# A nanobody against a YafQ family toxin

Our target is a YafQ family toxin of a type II toxin-antitoxin system, from Gammaproteobacteria.

Target sequence: MRRSCSRTSAYDVPAGRTHRFKKDVALARRRGKDLSKLRHILERLIAEEPLSDRHRDHPLIGDDVGRSECRVEPDWLLLYKLEGEDIIFERTGPHADLFR

Starting nanobody, numbered sequentially along the chain: QVQLQESGGGLVQAGGSLRLSCAASGGTSSLGIMGWFRQAPGKEREFVAASSRSGRSTYYADSVRGRFTISRDNAKNTVYLEMNSLKPEDTAVYYCAAGTGLTRSALRESNVKFWGQGTQVTVSS

In silico complex, binder last:
């Protein structure tokens, strides 16, 4: 059964996932990554709840698009951006895959 | 390009109140967390308050908690700082700050993407 993402409450940020993000998640699964770690971070970002400092959420320097990066694990990154009322999850994976 | 314009600063007697406004313009669809820093003469710039994009999460420096209230009006792309029970120690230039991220970490000083030009607040005894 497909797990339903939390739909918006009065305070939740609407969220989207790019086609490439979905492929990135499928690849992470094939590589044996624990997707529950990723889901936890996505849920906190959608709810605008704090992330612990180990996730190093920060804006990308010099990125005119306004993307932010955080760490699921030391070499497992999540890229996202804000677009109007939406949060858009763009990419996830190791640094080498995302910044080649 | 995003621009932040502060207003509402001025001279006030101790115990008084002021309300600062910061209006964002240009490219605002990517803006997330917004807030305020301040810099007193001879001191480093310090965090004051922040509001998440939805306004649901607010953050305050310990020195202002209970006296200052941050709010925002996303229809106007404006953030407000209501400052009550002002003390001479609150005298500073207040800067609006904005990031493109969702969490408080996007308003750590080194991560701030956009700064306003600052507005002077002077609290006389």
């Amino acid at each position: 059964m497909r797990r339903s993402c939390s739909r918006t409450s009065a305070y939740d940020v609407p969220a989207g996932r790019t086609h490439r993000f979905k492929k990135d998640v499928a690849l992470a699964r094939r590589r044996g990554k624990d997707l529950s770690k990723l889901r936890h971070i996505l849920e906190r970002l959608i709810a605008e709840e704090p992330l612990s400092d180990r996730h190093r959420d920060h804006p990308l320097i010099g990125d005119d698009v306004g993307r932010s990066e955080c760490r699921v694990e030391p070499d497992w990154l999540l890229l996202y951006k804000l677009e109007g009322e939406d949060i858009i999850f763009e990419r996830t994976g190791p640094h080498a895959d995302l910044f080649r | 390009q995003v621009q932040l314009q502060e207003s509402g600063g001025g001279l006030v007697q101790a115990g008084g109140s002021l309300r600062l406004s910061c209006a964002a313009s240009g490219g605002t669809s990517s803006l997330g967390i917004m807030g305020w820093f301040r810099q007193a003469p001879g001191k480093e710039r310090e965090f004051v308050a922040a509001s998440s994009r939805s306004g649901r999460s607010t953050y305050y420096a310990d020195s202002v908690r209970g006296r200052f209230t941050i709010s925002r009006d996303n229809a106007k792309n404006t953030v407000y700082l209501e400052m009550n029970s002002l003390k001479p120690e609150d005298t500073a230039v207040y800067y609006c700050a904005a990031g493109t991220g969702l969490t408080r970490s996007a308003l750590r000083e080194s991560n701030v993407k956009f700064w306003g030009q600052g507005t002077q607040v002077t609290v006389s005894s």

Every structure and binding outcome here is computed rather than measured.

## The binder's CDR loops

We begin with Tyr59Arg, in the binder's CDR2. This variant's predicted grip on the target is looser than before. Neither it nor the starting design settles into a reliable pose, so contacts cannot tell us why.

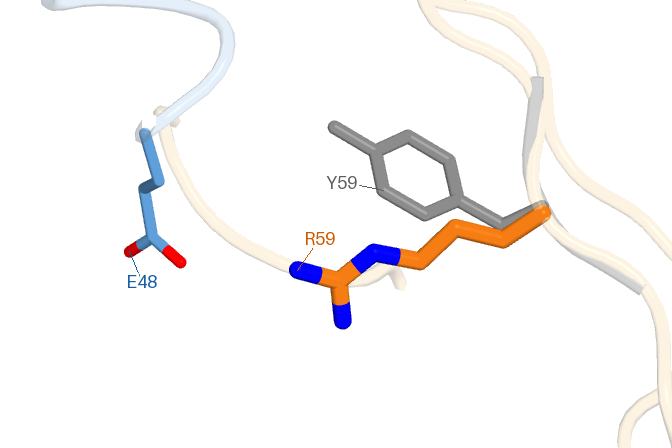
Tyr59Arg near target Glu48, with the old binder laid onto the new pose; in close-ups the old side chain is gray, the new one orange and target residues blue. Here and below, any dashes link polar atoms that lie close in one sampled model; the text counts only contacts that most of the models share.

Next comes Ser30Ala/Gly101Val, in CDR1 and CDR3. Binding-wise, the variant is predicted to be impaired. Again there is no trustworthy pose to interpret, and we keep the starting design.

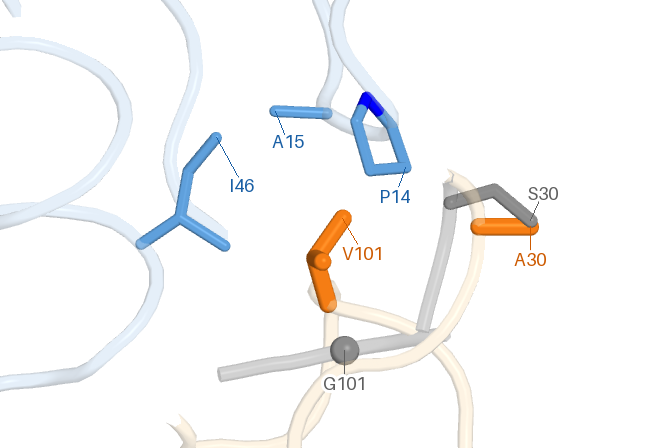
Gly101Val/Ser30Ala with target Pro14, Ala15 and Ile46, the old binder laid onto the new pose.

When you put Leu102Arg into CDR3, predicted affinity rises sharply. A well-defined pose appears. Arg102 lies against target Leu45, Glu48, Tyr80, Leu82 and Ile87, hydrogen-bonds to the backbone of Leu45 and Ile46, and forms a salt bridge with Glu48. Its own backbone bonds to Tyr80.

Arginine probably suits this spot because its long stem can rest among hydrophobic residues while its tip donates hydrogen bonds, which leucine's side chain cannot do. This becomes the best design so far.

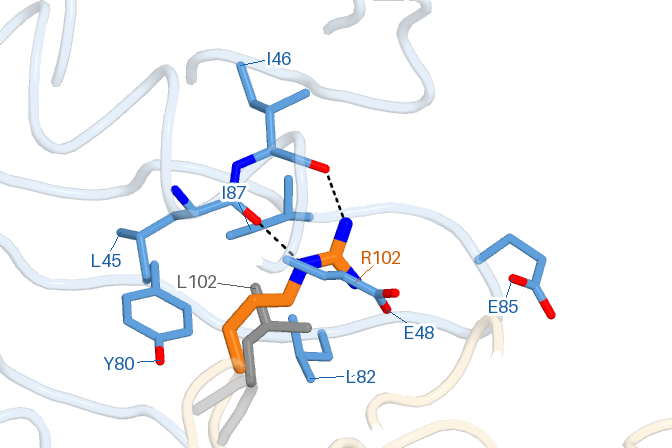
Leu102Arg among target Leu45, Ile46, Glu48, Tyr80, Leu82 and Ile87.

## Around target Glu48 and Asp57

Arg56Pro, in CDR2, strongly disfavors binding in the prediction. The pose becomes uncertain, although the arginine only grazed target Ala47 and Glu48. So little contact hardly explains the loss; proline may instead force an unsuitable backbone shape on the loop.

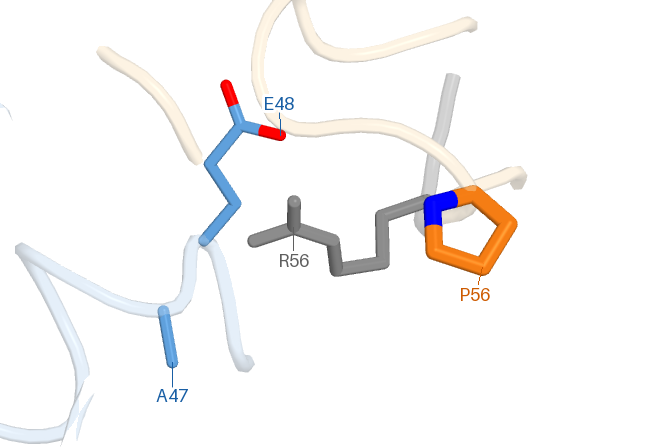
Arg56Pro by target Ala47 and Glu48, the variant laid onto the earlier pose.

Ser54Leu/Arg56Gln/Arg102Tyr/Thr103Ser greatly weakens predicted binding. No reliable pose remains. Besides replacing Arg102, it removes the Ser54 hydroxyl that bonded to target Glu48 and trims Thr103, which rested on target Leu51 and Asp57 and bonded to the latter. We cannot divide the blame.

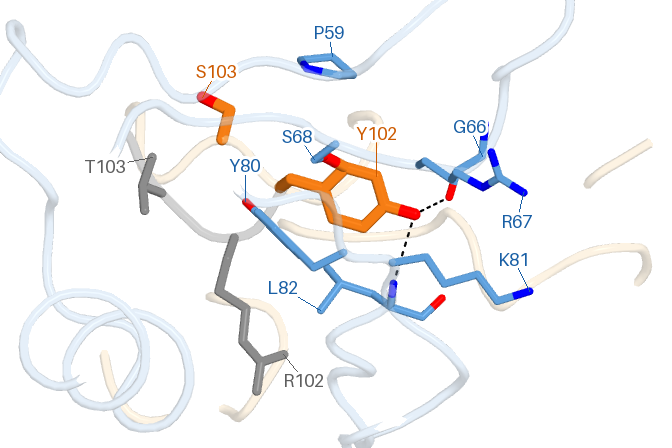
Arg102Tyr/Thr103Ser with target Gly66, Arg67, Ser68, Tyr80 and Leu82.

Our model suggests that Ser54Gly/Thr103Ala/Ala106Gly/Lys113Ala severely hinders recognition of the target. The pose dissolves even with Arg102 present. The hydroxyls that bonded to target Glu48 and Asp57 are gone, as is the lysine lying on target Pro59, and new glycines may loosen the loops. Arg102 apparently needs support.

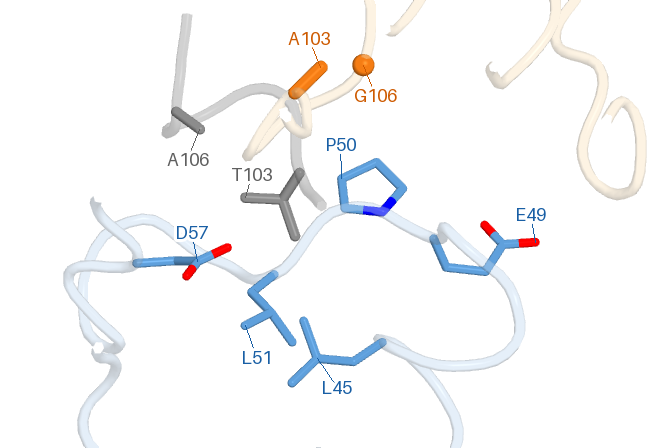
Thr103Ala/Ala106Gly with target Leu45, Glu49, Pro50, Leu51 and Asp57.

The Arg53Tyr/Ser57Asp/Gly101Ser/Thr103Glu variant's predicted grip is far looser than before. It has no dependable pose. Arg53 had formed a salt bridge with target Glu85, while binder Ser57 and Thr103 bonded to the target's Glu48 backbone and Asp57, respectively. Adding negative charges beside these acids plausibly causes repulsion, though no swap is isolated here.

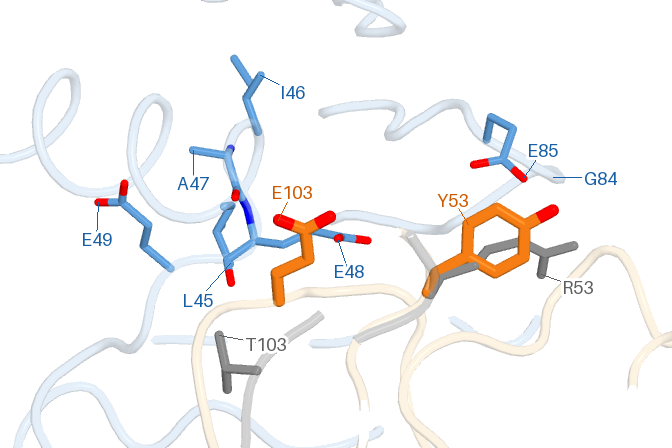
Arg53Tyr/Thr103Glu with target Glu48, Glu49, Gly84 and Glu85, the variant laid onto the earlier pose.

Now take Ser57Asn/Ser105Gln/Arg108Tyr/Lys113Arg. Binding-wise, this variant is predicted to be improved. Where Ser105 simply rested against target Asp57, the longer glutamine also hydrogen-bonds to the backbone of target Leu51, Ser52, Arg56 and Asp57. Tyr108 replaces a salt bridge to target Asp53 with a hydrogen bond. Asn57 keeps the bond to the Glu48 backbone, and Arg113 stays on Pro59, while Arg102 loses its packing against Leu82.

Glutamine's amide, able both to donate and to accept hydrogen bonds, is a tempting explanation, but the swaps arrive together. All four carry forward in the best design so far.

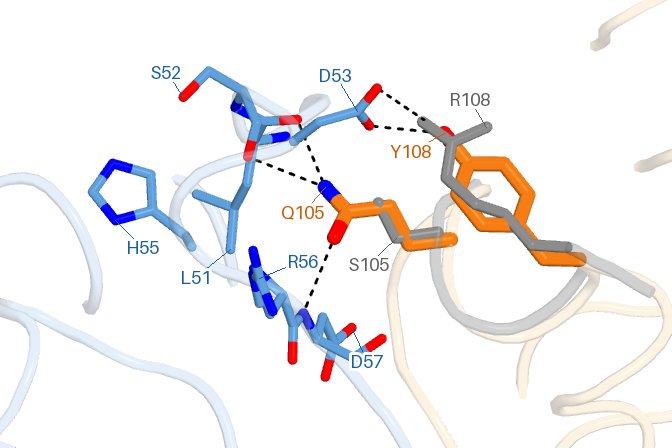
Ser105Gln/Arg108Tyr with target Leu51, Ser52, Asp53, Arg56 and Asp57.

## Target strands and neighboring loops

When you put Gly101Ser alone into CDR3, predicted affinity falls steeply. The model can no longer place the binder with confidence. Gly101 only brushed target Ser68, Tyr80 and Leu82, so perhaps there is no room for a side chain, or the loop needs a bend that favors glycine. This swap could also have contributed to the earlier loss that included it.

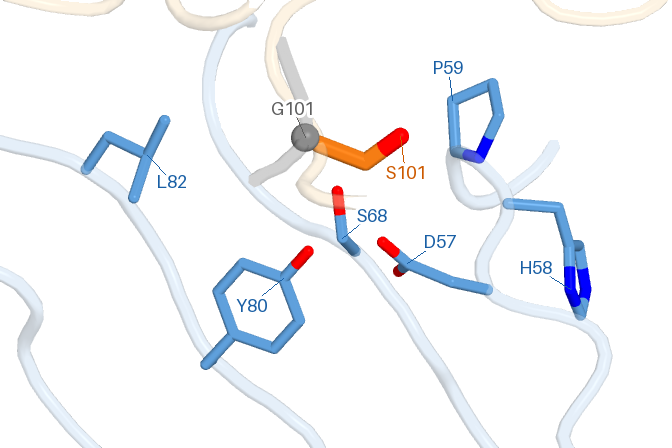
Gly101Ser by target Ser68, Tyr80 and Leu82, the variant laid onto the earlier pose.

Arg53His/Arg56Asn/Thr100Asn/Phe114Leu, spread over CDR2 and CDR3, disfavors binding in the prediction. His53 makes a hydrogen bond to target Glu85 in place of the salt bridge and loses contact with Gly84. Binder position 56 loses its bond to the target's Ala47 backbone, and position 114 its faint touch on Val65.

Asn100 adds bonds to the backbone of target Gly66 and Arg67, but Thr103 loses its backbone bond to Asp57, and Arg102 trades packing on Tyr80 for Leu82. The new bonds seem not to repay the losses.

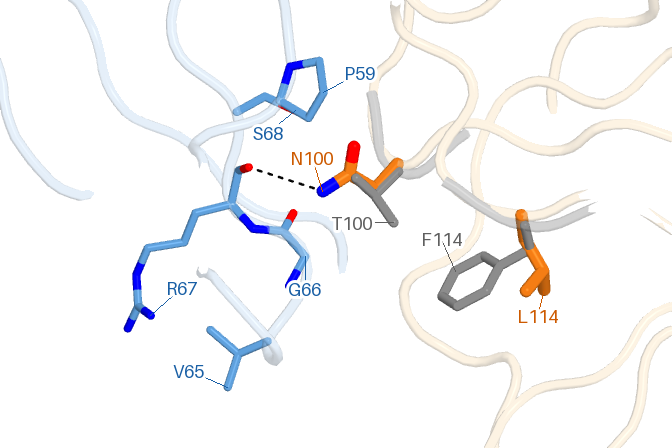
Thr100Asn/Phe114Leu with target Pro59, Val65, Gly66, Arg67 and Ser68.

Ser30Arg/Arg113Phe weakens predicted binding. In CDR1, Ser30 had rested on target Val65, whereas Arg30 only skims Val65 and Leu82. Phe113 covers both target Pro59 and Val65, and Gln105 gains a bond to target Asp53. These contacts do not readily explain the drop, though giving up a positive charge at 113 near an acidic surface might matter.

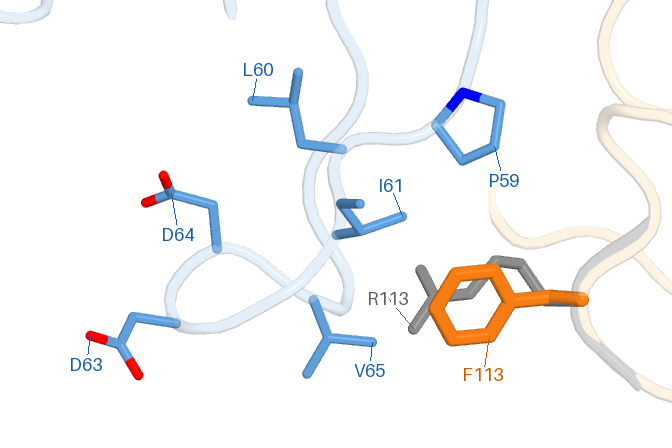
Arg113Phe with target Pro59, Asp63, Asp64 and Val65.

Our model suggests that Ser29Arg/Arg53Leu/Arg56Tyr/Arg102Thr greatly hinders recognition. The pose is lost. Ser29 had made a backbone-to-backbone bond with target Gly84, and the three arginines bonded to the target at Glu85, Ala47 and the Leu45–Ile46 backbone. Threonine is probably too short to stand in for Arg102, but it is only one suspect.

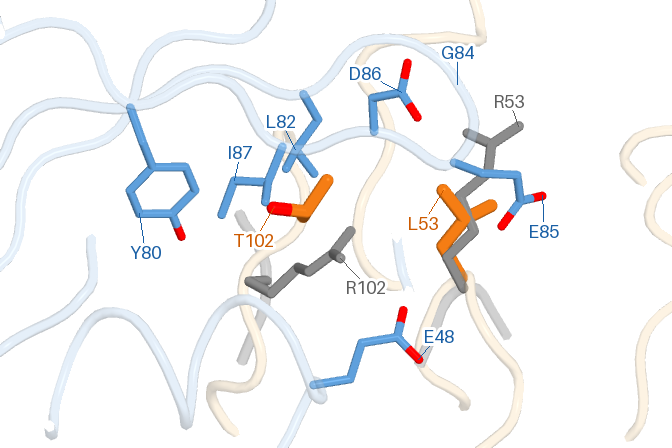
Arg102Thr/Arg53Leu with target Glu48, Tyr80, Leu82, Glu85 and Ile87, the variant laid onto the earlier pose.

With Arg53Leu alone, the predicted grip is looser than before. The binder's backbone still bonds to target Glu48, but the salt bridge to Glu85, the bond to Gly84 and the packing on both disappear. This argues for a long, positive side chain here. Because the pose survives, this swap alone does not account for the previous collapse.

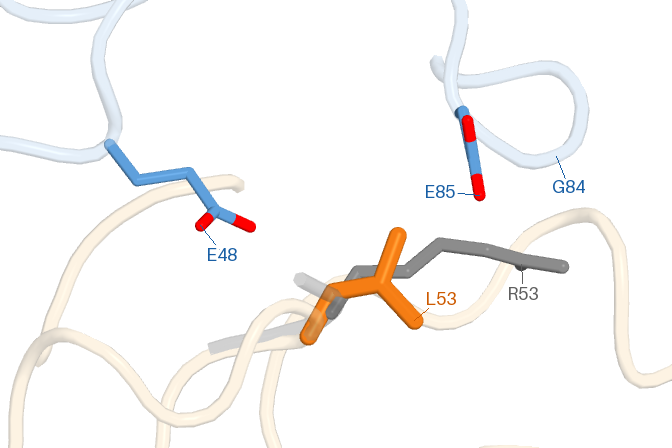
Arg53Leu with target Glu48, Gly84 and Glu85.

## Target Glu48, Glu49 and the surrounding surface

Binding-wise, the Ser30Arg/Asn57Lys variant is predicted to be improved. Lys57 gives up asparagine's bond to the target's Glu48 backbone, lies along that residue instead, and forms a salt bridge with Glu49. Arg30 exchanges serine's packing on target Val65 for a bond to the Asp64 backbone, and Thr100 gains a bond to the Gly66 backbone.

Ser30Arg also appeared in a weaker variant, which makes lysine's charge pairing the more appealing explanation, but Arg30 sits differently here and may help too. Both swaps join the best design so far.

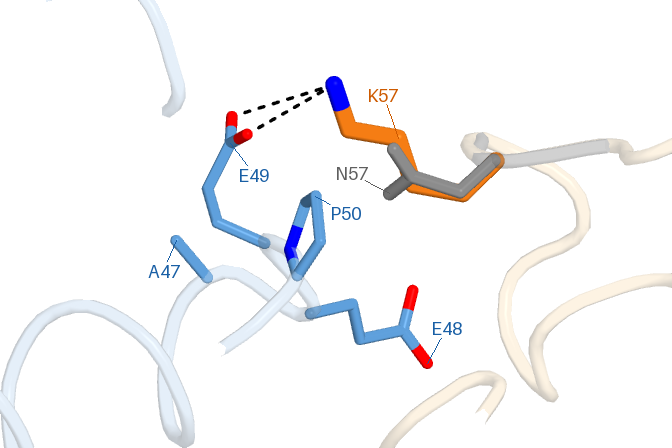
Asn57Lys with target Ala47, Glu48, Glu49 and Pro50.

When you put in Lys57His/Arg102Asn/Thr103Lys/Arg113Asn, predicted affinity plunges. No convincing pose emerges. The side chains that reached target Glu49, the Leu45–Ile46 backbone and Pro59 all shorten, while a long lysine replaces the compact threonine beside target Leu51 and Asp57. Any of these could contribute.

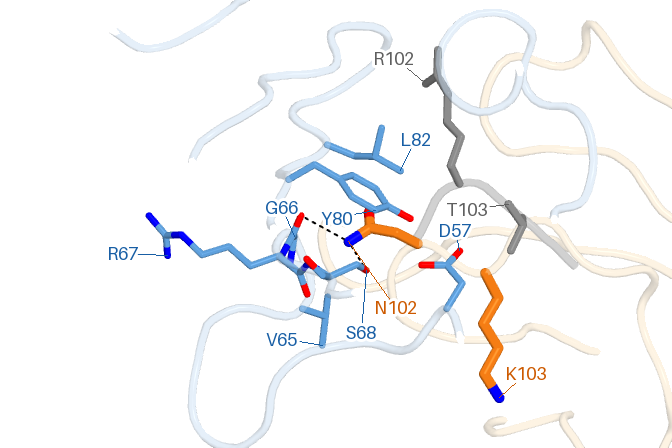
Arg102Asn/Thr103Lys with target Asp57, Gly66, Ser68, Tyr80 and Leu82.

Ser52Ala/Arg102Met/Gln105His/Arg113Lys strongly disfavors binding in the prediction. Again the pose is undefined. Methionine offers a long hydrophobic stem but cannot donate arginine's hydrogen bonds. The binder also loses its Ser52 hydroxyl, which bonded to target Glu48, and the Gln105 amide that held the target's backbone. Lysine at 113 seems a less likely culprit, since earlier designs docked with it.

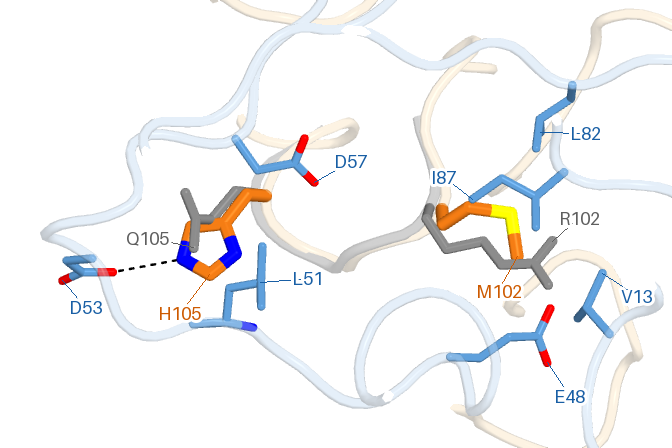
Arg102Met/Gln105His with target Glu48, Leu51, Asp53, Asp57, Leu82 and Ile87.

Ser52Gly/Tyr59Ile/Arg102Tyr/Arg113Tyr greatly weakens predicted binding. The binder finds no settled position. Its Tyr59 had only grazed target Glu48 and Pro50, so the likelier causes are the missing Ser52 hydroxyl and the rings replacing arginines beside target Leu45 and Pro59.

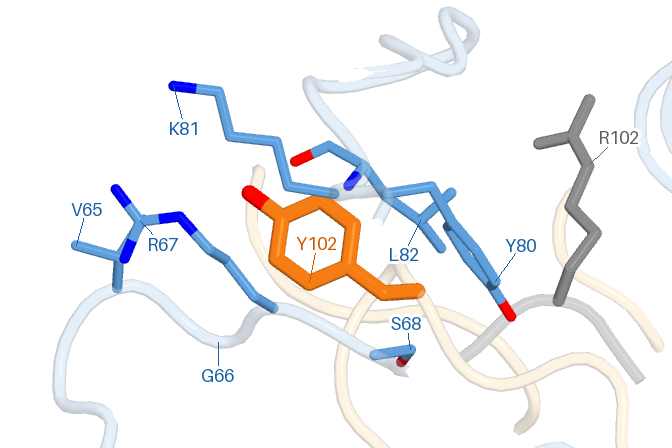
Arg102Tyr with target Gly66, Ser68, Tyr80 and Leu82, the variant laid onto the earlier pose.

Our model suggests that Arg30Lys/Ser52Tyr severely hinders recognition. The pose falls apart. Binder Ser52 sat against target Glu48 and bonded to it, and a bulky ring may not fit there. Lysine keeps the charge at 30, though it may not reproduce arginine's bond to the target's Asp64 backbone.

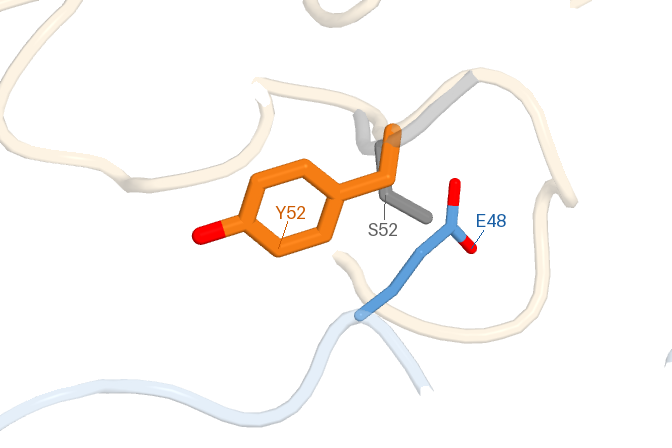
Ser52Tyr by target Glu48, the variant laid onto the earlier pose.

The Leu31Arg/Gly32Thr/Tyr59Pro/Thr100Lys variant's predicted grip is far looser than before. It too lacks a credible pose. Thr100 had packed against and bonded to target Gly66. The other three residues made only glancing contacts, 31 and 32 with target Leu82 and 59 with Glu48 and Pro50, so crowding or distorted loops may be involved.

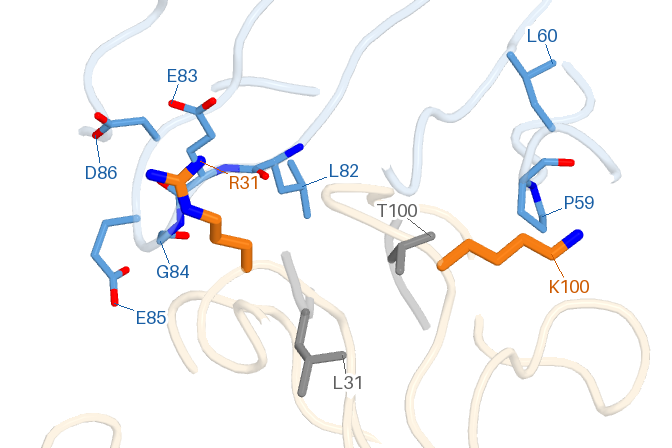
Thr100Lys/Leu31Arg with target Pro59, Leu82, Glu83 and Glu85, the variant laid onto the earlier pose.

## What this target wants

The best design overall carries Ser30Arg/Ser57Lys/Leu102Arg/Ser105Gln/Arg108Tyr/Lys113Arg. It has a confidently modelled interface and is predicted to bind far better than the start.

Final sequence: QVQLQESGGGLVQAGGSLRLSCAASGGTSRLGIMGWFRQAPGKEREFVAASSRSGRKTYYADSVRGRFTISRDNAKNTVYLEMNSLKPEDTAVYYCAAGTGRTRQALYESNVRFWGQGTQVTVSS

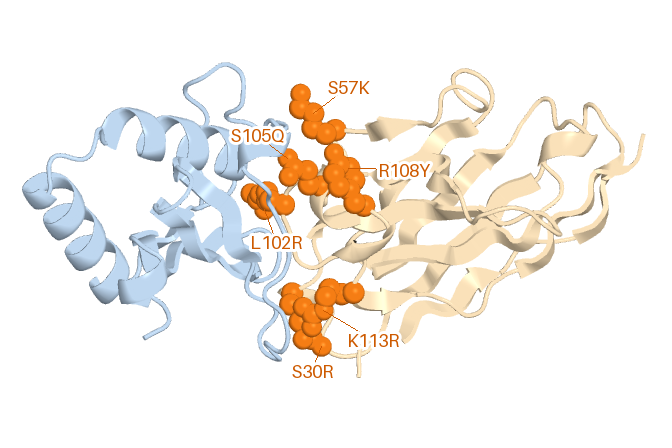
The final complex, with the target pale blue, the binder pale orange and side chains that differ from the start as orange spheres.

Above all, the predictions favor arginine at binder position 102, with its stem against target Leu45, Tyr80 and Ile87 and its tip on the Leu45–Ile46 backbone. Every variant replacing it loses the pose, although each carries other swaps too. Single swaps also support keeping Gly101 beside it and Arg53 opposite target Glu85.

Support for the rest comes from contacts and combined swaps. In CDR2, the predictions favor small hydroxyl side chains at 52 and 54 for target Glu48, and lysine at 57 for Glu49. In CDR3, they favor Thr100 at target Gly66, Thr103 and Gln105 around target Leu51 and Asp57, Tyr108 at target Asp53, and Arg113 over target Pro59. In CDR1, Ser29 and Arg30 bond to the target's backbone at Gly84 and Asp64.

The predictions disfavor proline at binder position 56, even a small side chain at 101, and loss of the charge at 53. More tentatively, they disfavor bulk at 52, acids facing this acidic surface, and removal of the hydroxyls that hold target Glu48 and Asp57.